# Shaping a nanobody against an SCP2 sterol-binding domain

A tryptophan on one of the target's helices was the most distinctive residue of this site, lying in a hydrophobic patch bordered by charged side chains. The target was an SCP2 sterol-binding domain-containing protein from Alphaproteobacteria, and the binder was a nanobody. Every structure and every verdict on binding came from computation, not measurement.

Target sequence: MLERLPDLVNGNAVLVRRGRHLSTTFLVEAGPRAWLVHVHEGRITSVEPGPFRMASWSFALRGTAEGWAKFWQPVPPPYYQDLFGLLRQGELRFEGDLLPLWANIVYVKGVMGALRGNRGEP

Starting nanobody: QVQLQESGGGLVQPGGSLTLSCAASGYDSEEDADGWFRQAPGKENEGVAAIMPFTGIPTYADSVKGRFTISRDNAKDTVYLRMNSLKPEDTAIYYCASDIFVPGLEPYKDYWGQGTQVTVSS

Here is the predicted structure of the unmutated complex.
Amino acid sequence: MLERLPDLVNGNAVLVRRGRHLSTTFLVEAGPRAWLVHVHEGRITSVEPGPFRMASWSFALRGTAEGWAKFWQPVPPPYYQDLFGLLRQGELRFEGDLLPLWANIVYVKGVMGALRGNRGEP
Amino acid sequence: QVQLQESGGGLVQPGGSLTLSCAASGYDSEEDADGWFRQAPGKENEGVAAIMPFTGIPTYADSVKGRFTISRDNAKDTVYLRMNSLKPEDTAIYYCASDIFVPGLEPYKDYWGQGTQVTVSS
């Protein structure tokens, strides 16, 4: 699922530019499933599904499967359209080094939102 | 219309202290991520400190940990950056920034202040 992020993100010049100062690896958890998302200057270079060995990351988006499922609906319910809404609903936690997350939060929100699937990229 | 207004900058000797304030107007939401960036002459913009929504957990750049403290007064819609033990390397224009979430609206509009100069000279 998240393995589509390179195609969905890297073809979006506005989003890539938004993240141009971010080069890191971050973790996404959706209940029992997890992925490492590798970022270089706003481009998604790879996405590695779990389970992991000896993995590291700078920050984590630790969410429930249910919370992410609602977030990824084509038309999410109220509060589920945004990562901060997921925090409000108790369906998501941020962990790790939160400064790069905050400094690039619009980019990270855009990356996670790219999976909503019914938006054509040109 | 959302506006962010910084104040509290100025000239200070090394080892001195300043407190920056960022007053927000035009919206009132506890769901926002607020923080400070700085830009020194000839350098890239860097994140300094931020407060996460809901939890109020502060995060800091390594270069300022132990010297700077970020706080928020929700009653005044004001974010503070208390800077102690200032060094010449802290000389920069400091910008406050907010990433706002409003349920039911298009998310993700970054708001930035106009900046306040902090100069630490020996």

Numbering runs sequentially along each chain and follows no antibody scheme. In the starting design, the first lead, the binder's Phe37, Ala50 and Met52 met that tryptophan, Trp102. All three binding loops (CDR1, CDR2 and CDR3) touched the target's Phe84.

## Trial 1. Position 108

In this model, leucine in place of Tyr108 appeared to leave the binder far worse at binding. The CDR3 tyrosine had rested against the target's Val106 and Lys109, and the variant could not be placed reliably. In this starting background, a smaller aliphatic side chain may have been unable to supply the support given by the ring.

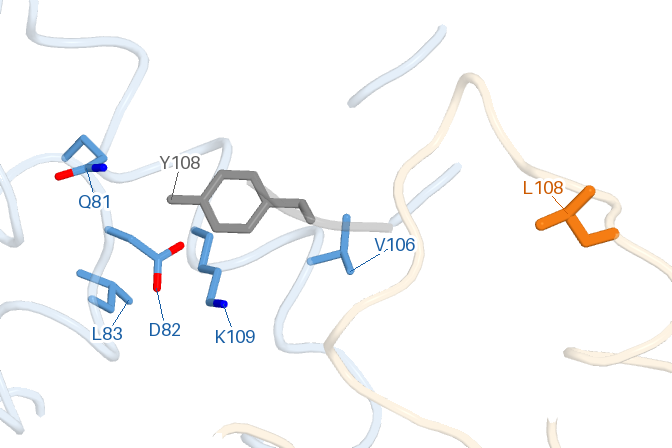
Leucine (orange) in place of Tyr108 (gray), overlaid on the earlier pose, with target residues including Val106 and Lys109 in blue. Only one of the repeated predictions is pictured each time, with dashes for its possible hydrogen bonds; the text goes by what most predictions agree on, which may be fewer bonds.

## Trial 2. Positions 52 and 54

With isoleucine in place of Met52 and valine in place of Phe54, the binder was predicted to bind much less strongly. In CDR2, methionine had contacted the target's Leu98 and Trp102, and phenylalanine its Leu87 and Arg88. No dependable complex emerged. Valine's shorter reach was a possible cause, but the two mutations were not separated.

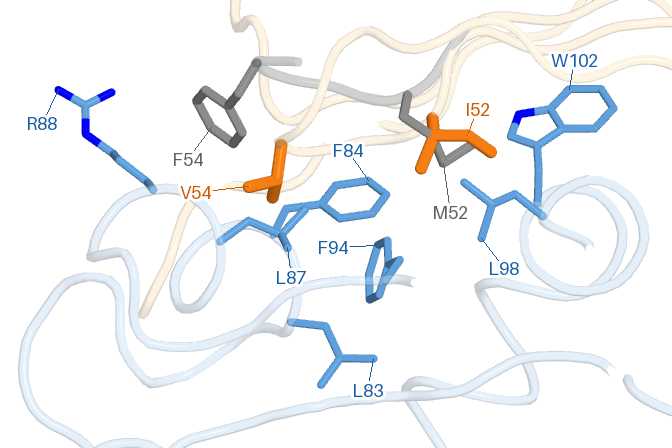
Isoleucine and valine at binder positions 52 and 54, overlaid on the earlier pose near the target's Leu87, Arg88, Leu98 and Trp102.

## Trial 3. Positions 32 and 106

Glutamate in place of Asp32, together with aspartate in place of Glu106, boosted predicted affinity. Neither original residue had touched the target consistently. In CDR1, Glu32 now grazed the target's Phe84, while Asp106 in CDR3 remained unengaged. The binder's Glu31 also gained contact with Phe84, and its Met52 with the target's Phe94. Since both mutations preserved charge, a subtle resettling of the loops seemed plausible. This variant became the current lead.

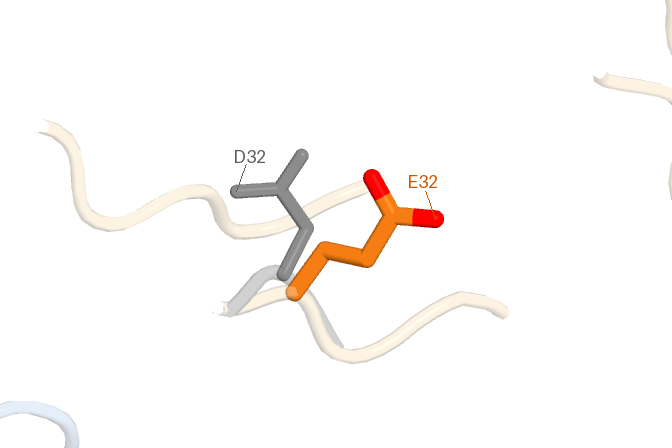
Glutamate in place of the binder's Asp32, with no target residue near enough to be drawn.

## Trial 4. Positions 31 and 52

Leucine in place of Glu31 and isoleucine in place of Met52 appeared to leave the modelled binder far worse at binding. Glu31 had touched the target's Phe84 and formed a salt bridge with its Arg88, while Met52 had lain against its Phe94 and Leu98. The variant's placement was uncertain. Leucine cannot pair with a charge, which offered one possible explanation.

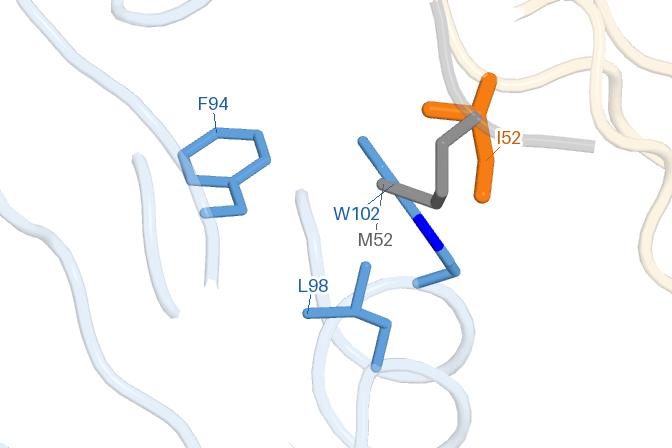
Isoleucine in place of Met52, beside the target's Phe94, Leu98 and Trp102.

## Trial 5. Positions 30 and 98

Given isoleucine in place of Glu30 and threonine in place of Ser98, the binder was expected to bind much less strongly. In the current lead, Glu30 of CDR1 formed a salt bridge with the target's Arg88, whereas Ser98 of CDR3 had no lasting contact. No convincing arrangement was found. Either the lost charge pair or added branching at the base of CDR3 could have been responsible.

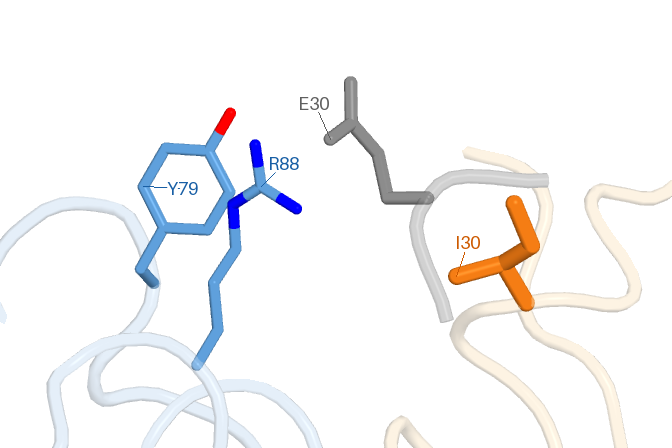
Isoleucine in place of Glu30, overlaid on the earlier pose near the target's Tyr79 and Arg88.

## Trial 6. Positions 33 and 35

Aspartate in place of Ala33, with valine in place of Gly35, severely compromised predicted affinity. These small CDR1 residues had faced the target's aromatic rings, alanine against Phe84 and glycine just reaching Trp102. The variant had no reliable binding mode. Burying a carboxylate is costly, and valine may have lacked room.

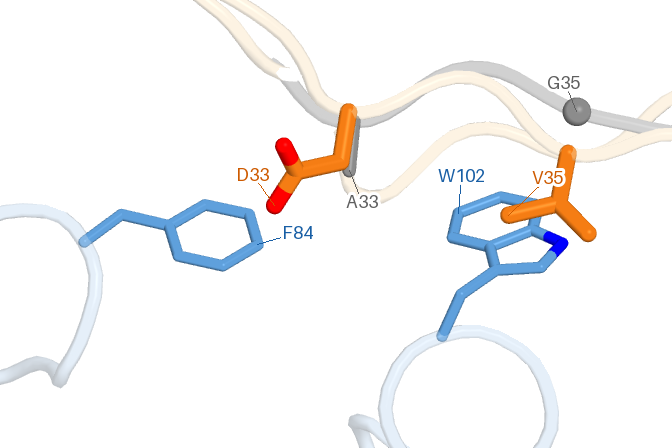
Aspartate and valine at binder positions 33 and 35, overlaid on the earlier pose near the target's Phe84 and Trp102.

## Trial 7. Positions 53 and 99

In the model, isoleucine in place of Pro53 and tyrosine in place of Asp99 left the binder far poorer at binding. Both original residues had contacted the target's Phe84, and Asp99 in CDR3 had also met its Ile105 and paired with its Lys109. The complex became uncertain, perhaps because a bulky ring replaced a compact acid, or because CDR2 lost proline's constraint.

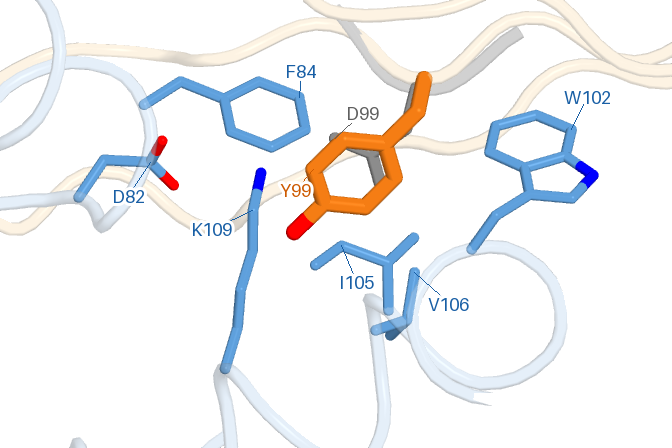
Tyrosine in place of Asp99, overlaid on the earlier pose near the target's Phe84, Ile105 and Lys109.

## Trial 8. Positions 34 and 110

With tyrosine in place of Asp34 and asparagine in place of Asp110, much weaker binding was predicted. Asp34 in CDR1 had only brushed the target's Trp102, and Asp110 in CDR3 had rested on its Val106. The variant could not be positioned with confidence, and these modest contacts did not explain so large a loss.

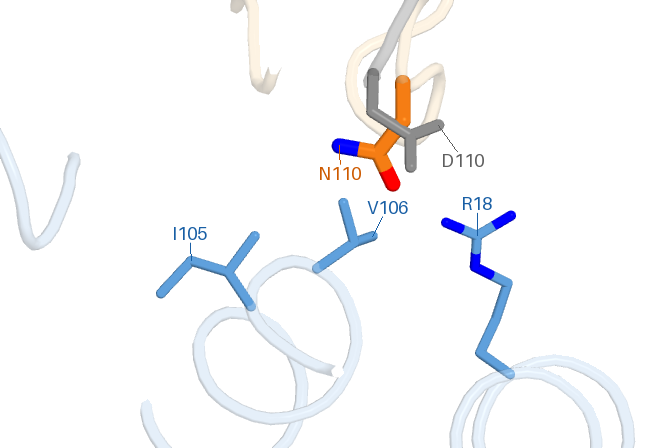
Asparagine in place of Asp110, overlaid on the earlier pose near the target's Arg18, Ile105 and Val106.

## Trial 9. Positions 30 and 107

Asparagine in place of Glu30, combined with tryptophan in place of Pro107, sharply reduced computed affinity. The first mutation removed the charge that paired with the target's Arg88, and the second put a large ring where the CDR3 proline had met its Asp82. No trustworthy complex resulted. Both replacements of Glu30 so far had fared badly, though neither was tested alone.

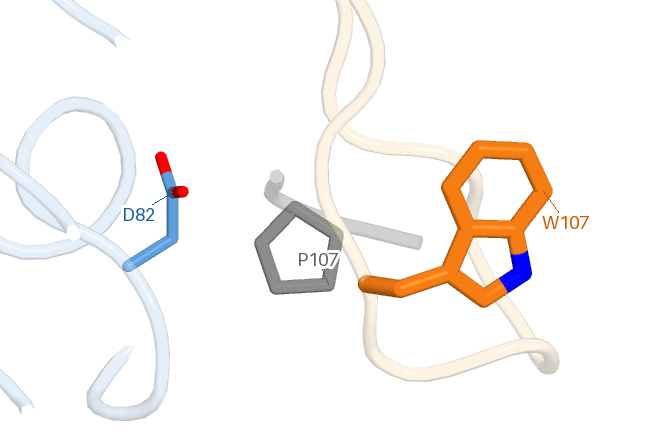
Tryptophan in place of Pro107, overlaid on the earlier pose beside the target's Asp82.

## Trial 10. Position 53

Tryptophan in place of Pro53 appeared to make the modelled binder far worse at binding. Proline had sat against the target's Phe84, and the variant found no clear placement. This single mutation suggested that CDR2 depended on proline's compact shape or restricted backbone, for which extra hydrophobic surface was no substitute.

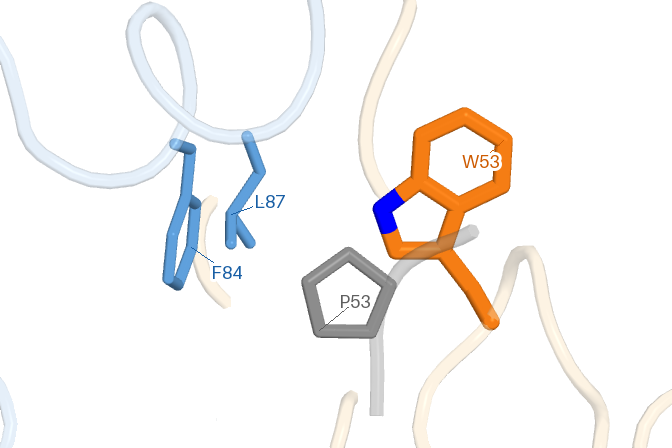
Tryptophan in place of Pro53, overlaid on the earlier pose near the target's Phe84 and Leu87.

## Trial 11. Positions 53 and 59

Carrying threonine in place of Pro53 and leucine in place of Thr59, the binder was expected to bind far less strongly. Pro53 had met the target's Phe84, while Thr59, also in CDR2, had touched its Leu98 and Leu99 and hydrogen-bonded to the Leu99 backbone. The new geometry was unreliable. Leucine has no hydroxyl for that bond, although losing proline might have been enough.

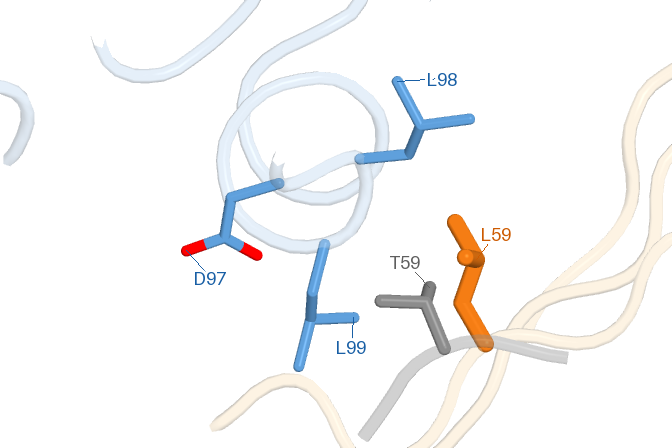
Leucine in place of Thr59, beside the target's Asp97, Leu98 and Leu99.

## Trial 12. Position 110

Arginine in place of Asp110 greatly boosted predicted affinity. Where aspartate had touched the target's Val106, arginine lay against its Trp102 and hydrogen-bonded to the backbone of Trp102 and Ala103. Its length and hydrogen-donating tip probably suited it to reaching backbone carbonyls.

Elsewhere, the binder's Asp99 exchanged its salt bridge with the target's Lys109 for a hydrogen bond to Trp102, and the backbone of the binder's Pro107 bonded to Lys109. Its Glu31 lost contact with the target's Phe84. The arginine was carried forward in the current lead.

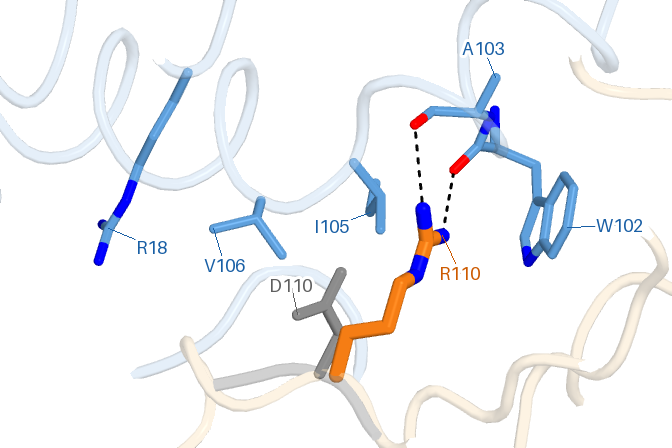
Arginine in place of Asp110, among the target's Arg18, Trp102, Ala103, Ile105 and Val106.

## Trial 13. Positions 50 and 108

In this model, methionine in place of Ala50 and glutamine in place of Tyr108 left the binder much worse at binding. Ala50 in CDR2 had abutted the target's Trp102, and Tyr108 had covered its Val106, Lys109 and Gly110. With no dependable structure, crowding at the tryptophan and loss of nonpolar packing both remained possible causes.

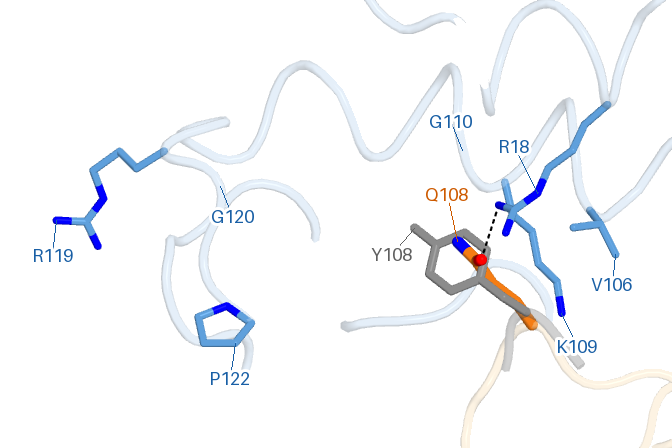
Glutamine in place of Tyr108, with target residues including Val106, Lys109 and Gly110.

## Trial 14. Positions 52 and 57

With isoleucine in place of Met52 and serine in place of Ile57, the binder was predicted to bind more strongly. Ile52 kept methionine's contacts with the target's Phe94 and Leu98 and added Phe84 and Trp102. Position 57 made no persistent contact before or after, but the binder's Thr55 now reached Phe94 and Leu98.

The branched side chain may have filled the hydrophobic patch better, though serine could have helped CDR2 settle. The losses with Ile52 in trials 2 and 4 might therefore have reflected its partner mutations or the earlier backgrounds. Both mutations entered the current lead.

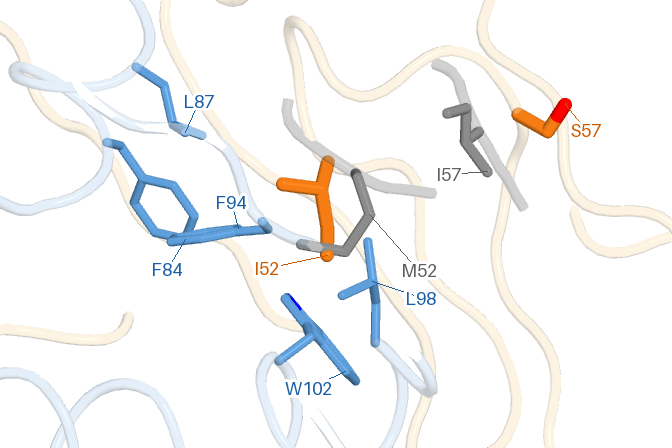
Isoleucine and serine at binder positions 52 and 57, with the target's Phe84, Phe94, Leu98 and Trp102.

## Trial 15. Position 107

Glutamate in place of Pro107 spared predicted affinity. It kept contact with the target's Asp82 but brought like charges together, and the backbone bond to the target's Lys109 disappeared. The binder's Leu105 gained a backbone hydrogen bond to the target's Gln81, and its Asp106 met the target's Pro78. Its Tyr108 moved from the target's Lys109 and Gly110 to Asp82. Gains and losses apparently balanced, and the current lead was retained.

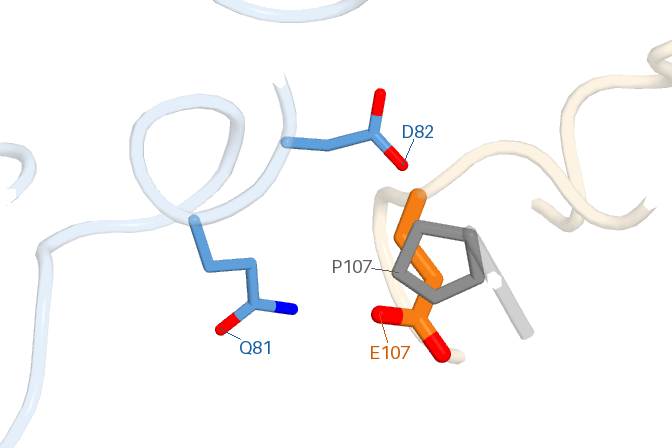
Glutamate in place of Pro107, with the old binder overlaid on the new pose near the target's Gln81 and Asp82.

## Trial 16. Positions 102 and 108

Aspartate in place of Val102 and leucine in place of Tyr108 appeared to leave the modelled binder no better or worse at binding. In CDR3, position 102 lost a glancing contact with the target's Tyr79. Leu108 met the target's Val106 and Lys109, where tyrosine had met Lys109 and Gly110. The contrast with trial 1 suggested that the intervening mutations, or the accompanying aspartate, made the ring dispensable. Neither mutation was kept.

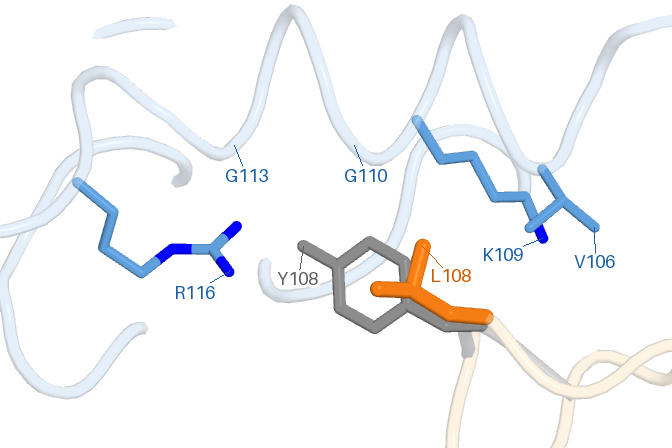
Leucine in place of Tyr108, with target residues including Val106, Lys109 and Gly110.

## Trial 17. Position 33

Given tyrosine in place of Ala33, the binder was expected to bind much less strongly. Tyrosine retained contact with the target's Phe84 and added Leu87. However, the binder's Phe54 lost the target's Arg88, and its Pro107 and Tyr108 lost the target's Lys109, with Tyr108 now meeting the target's Asp82 and Phe84. The larger ring seemed to gain local contact by unsettling the surrounding interface.

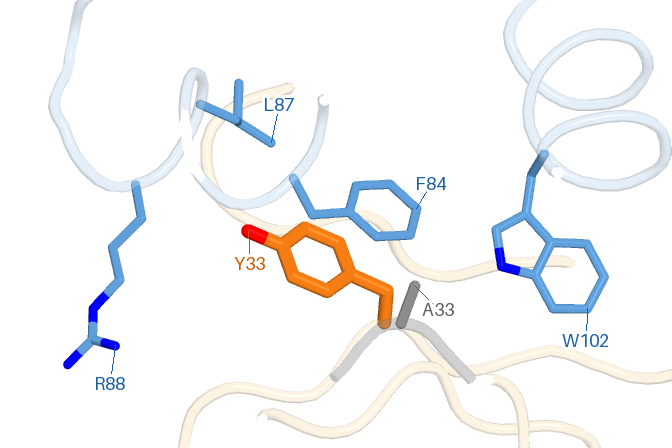
Tyrosine in place of Ala33, among the target's Phe84, Leu87, Arg88 and Trp102.

## Trial 18. Positions 35 and 50

Proline in place of Gly35, with isoleucine in place of Ala50, severely compromised computed affinity. Both small residues had bordered the target's Trp102, glycine only lightly, and the variant could not be placed securely. As in trials 6 and 13, larger residues may have taken space the tryptophan needed, and proline could also have distorted the backbone.

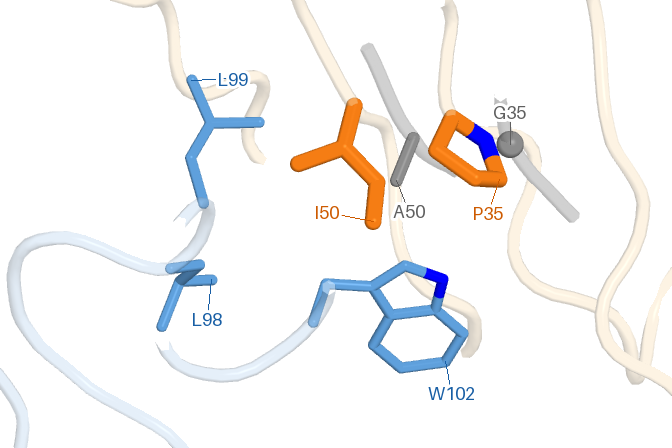
Proline and isoleucine at binder positions 35 and 50, overlaid on the earlier pose near the target's Leu98, Leu99 and Trp102.

## The resulting design and the target's preferences

The best design came from trial 14, with a confidently modelled interface and far better predicted binding than the start. It carried glutamate in place of Asp32, isoleucine in place of Met52, serine in place of Ile57, aspartate in place of Glu106 and arginine in place of Asp110.

Final nanobody: QVQLQESGGGLVQPGGSLTLSCAASGYDSEEEADGWFRQAPGKENEGVAAIIPFTGSPTYADSVKGRFTISRDNAKDTVYLRMNSLKPEDTAIYYCASDIFVPGLDPYKRYWGQGTQVTVSS

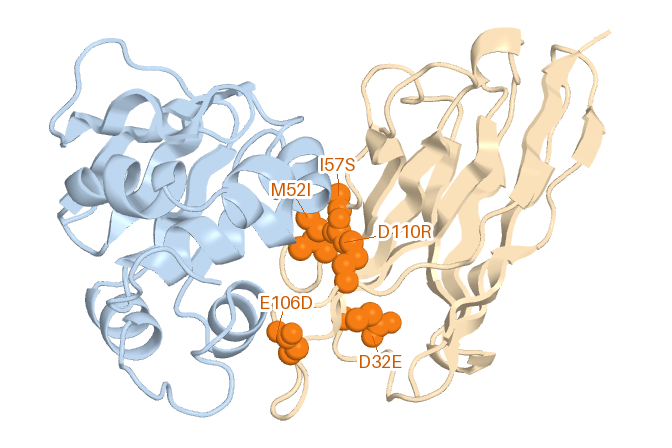
The final complex, with the target in pale blue, the binder in pale orange and the side chains changed from the start as orange spheres.

The predictions favored a close fit around the target's Trp102 and Phe84. On the binder, this meant small residues at 33, 35 and 50, proline at 53, and hydrophobic packing from Phe37, Ile52, Phe54 and Phe101. Arginine at 110, reaching the target's backbone, was the only improvement traced to a single mutation. Ile52 was favored together with Ser57, and Glu32 together with Asp106.

Around that core, the favored designs kept CDR1 acids near the target's Arg88, threonine at 59 bonded to the target's Leu99 backbone, and a compact aspartate at 99. Binder positions 107 and 108 tolerated glutamate and leucine, respectively, in the final background, without gain. Although much of the evidence came from paired mutations, the predictions argued against removing those polar partners, replacing Pro53, or putting bulk or charge at the small positions facing the target's two central rings.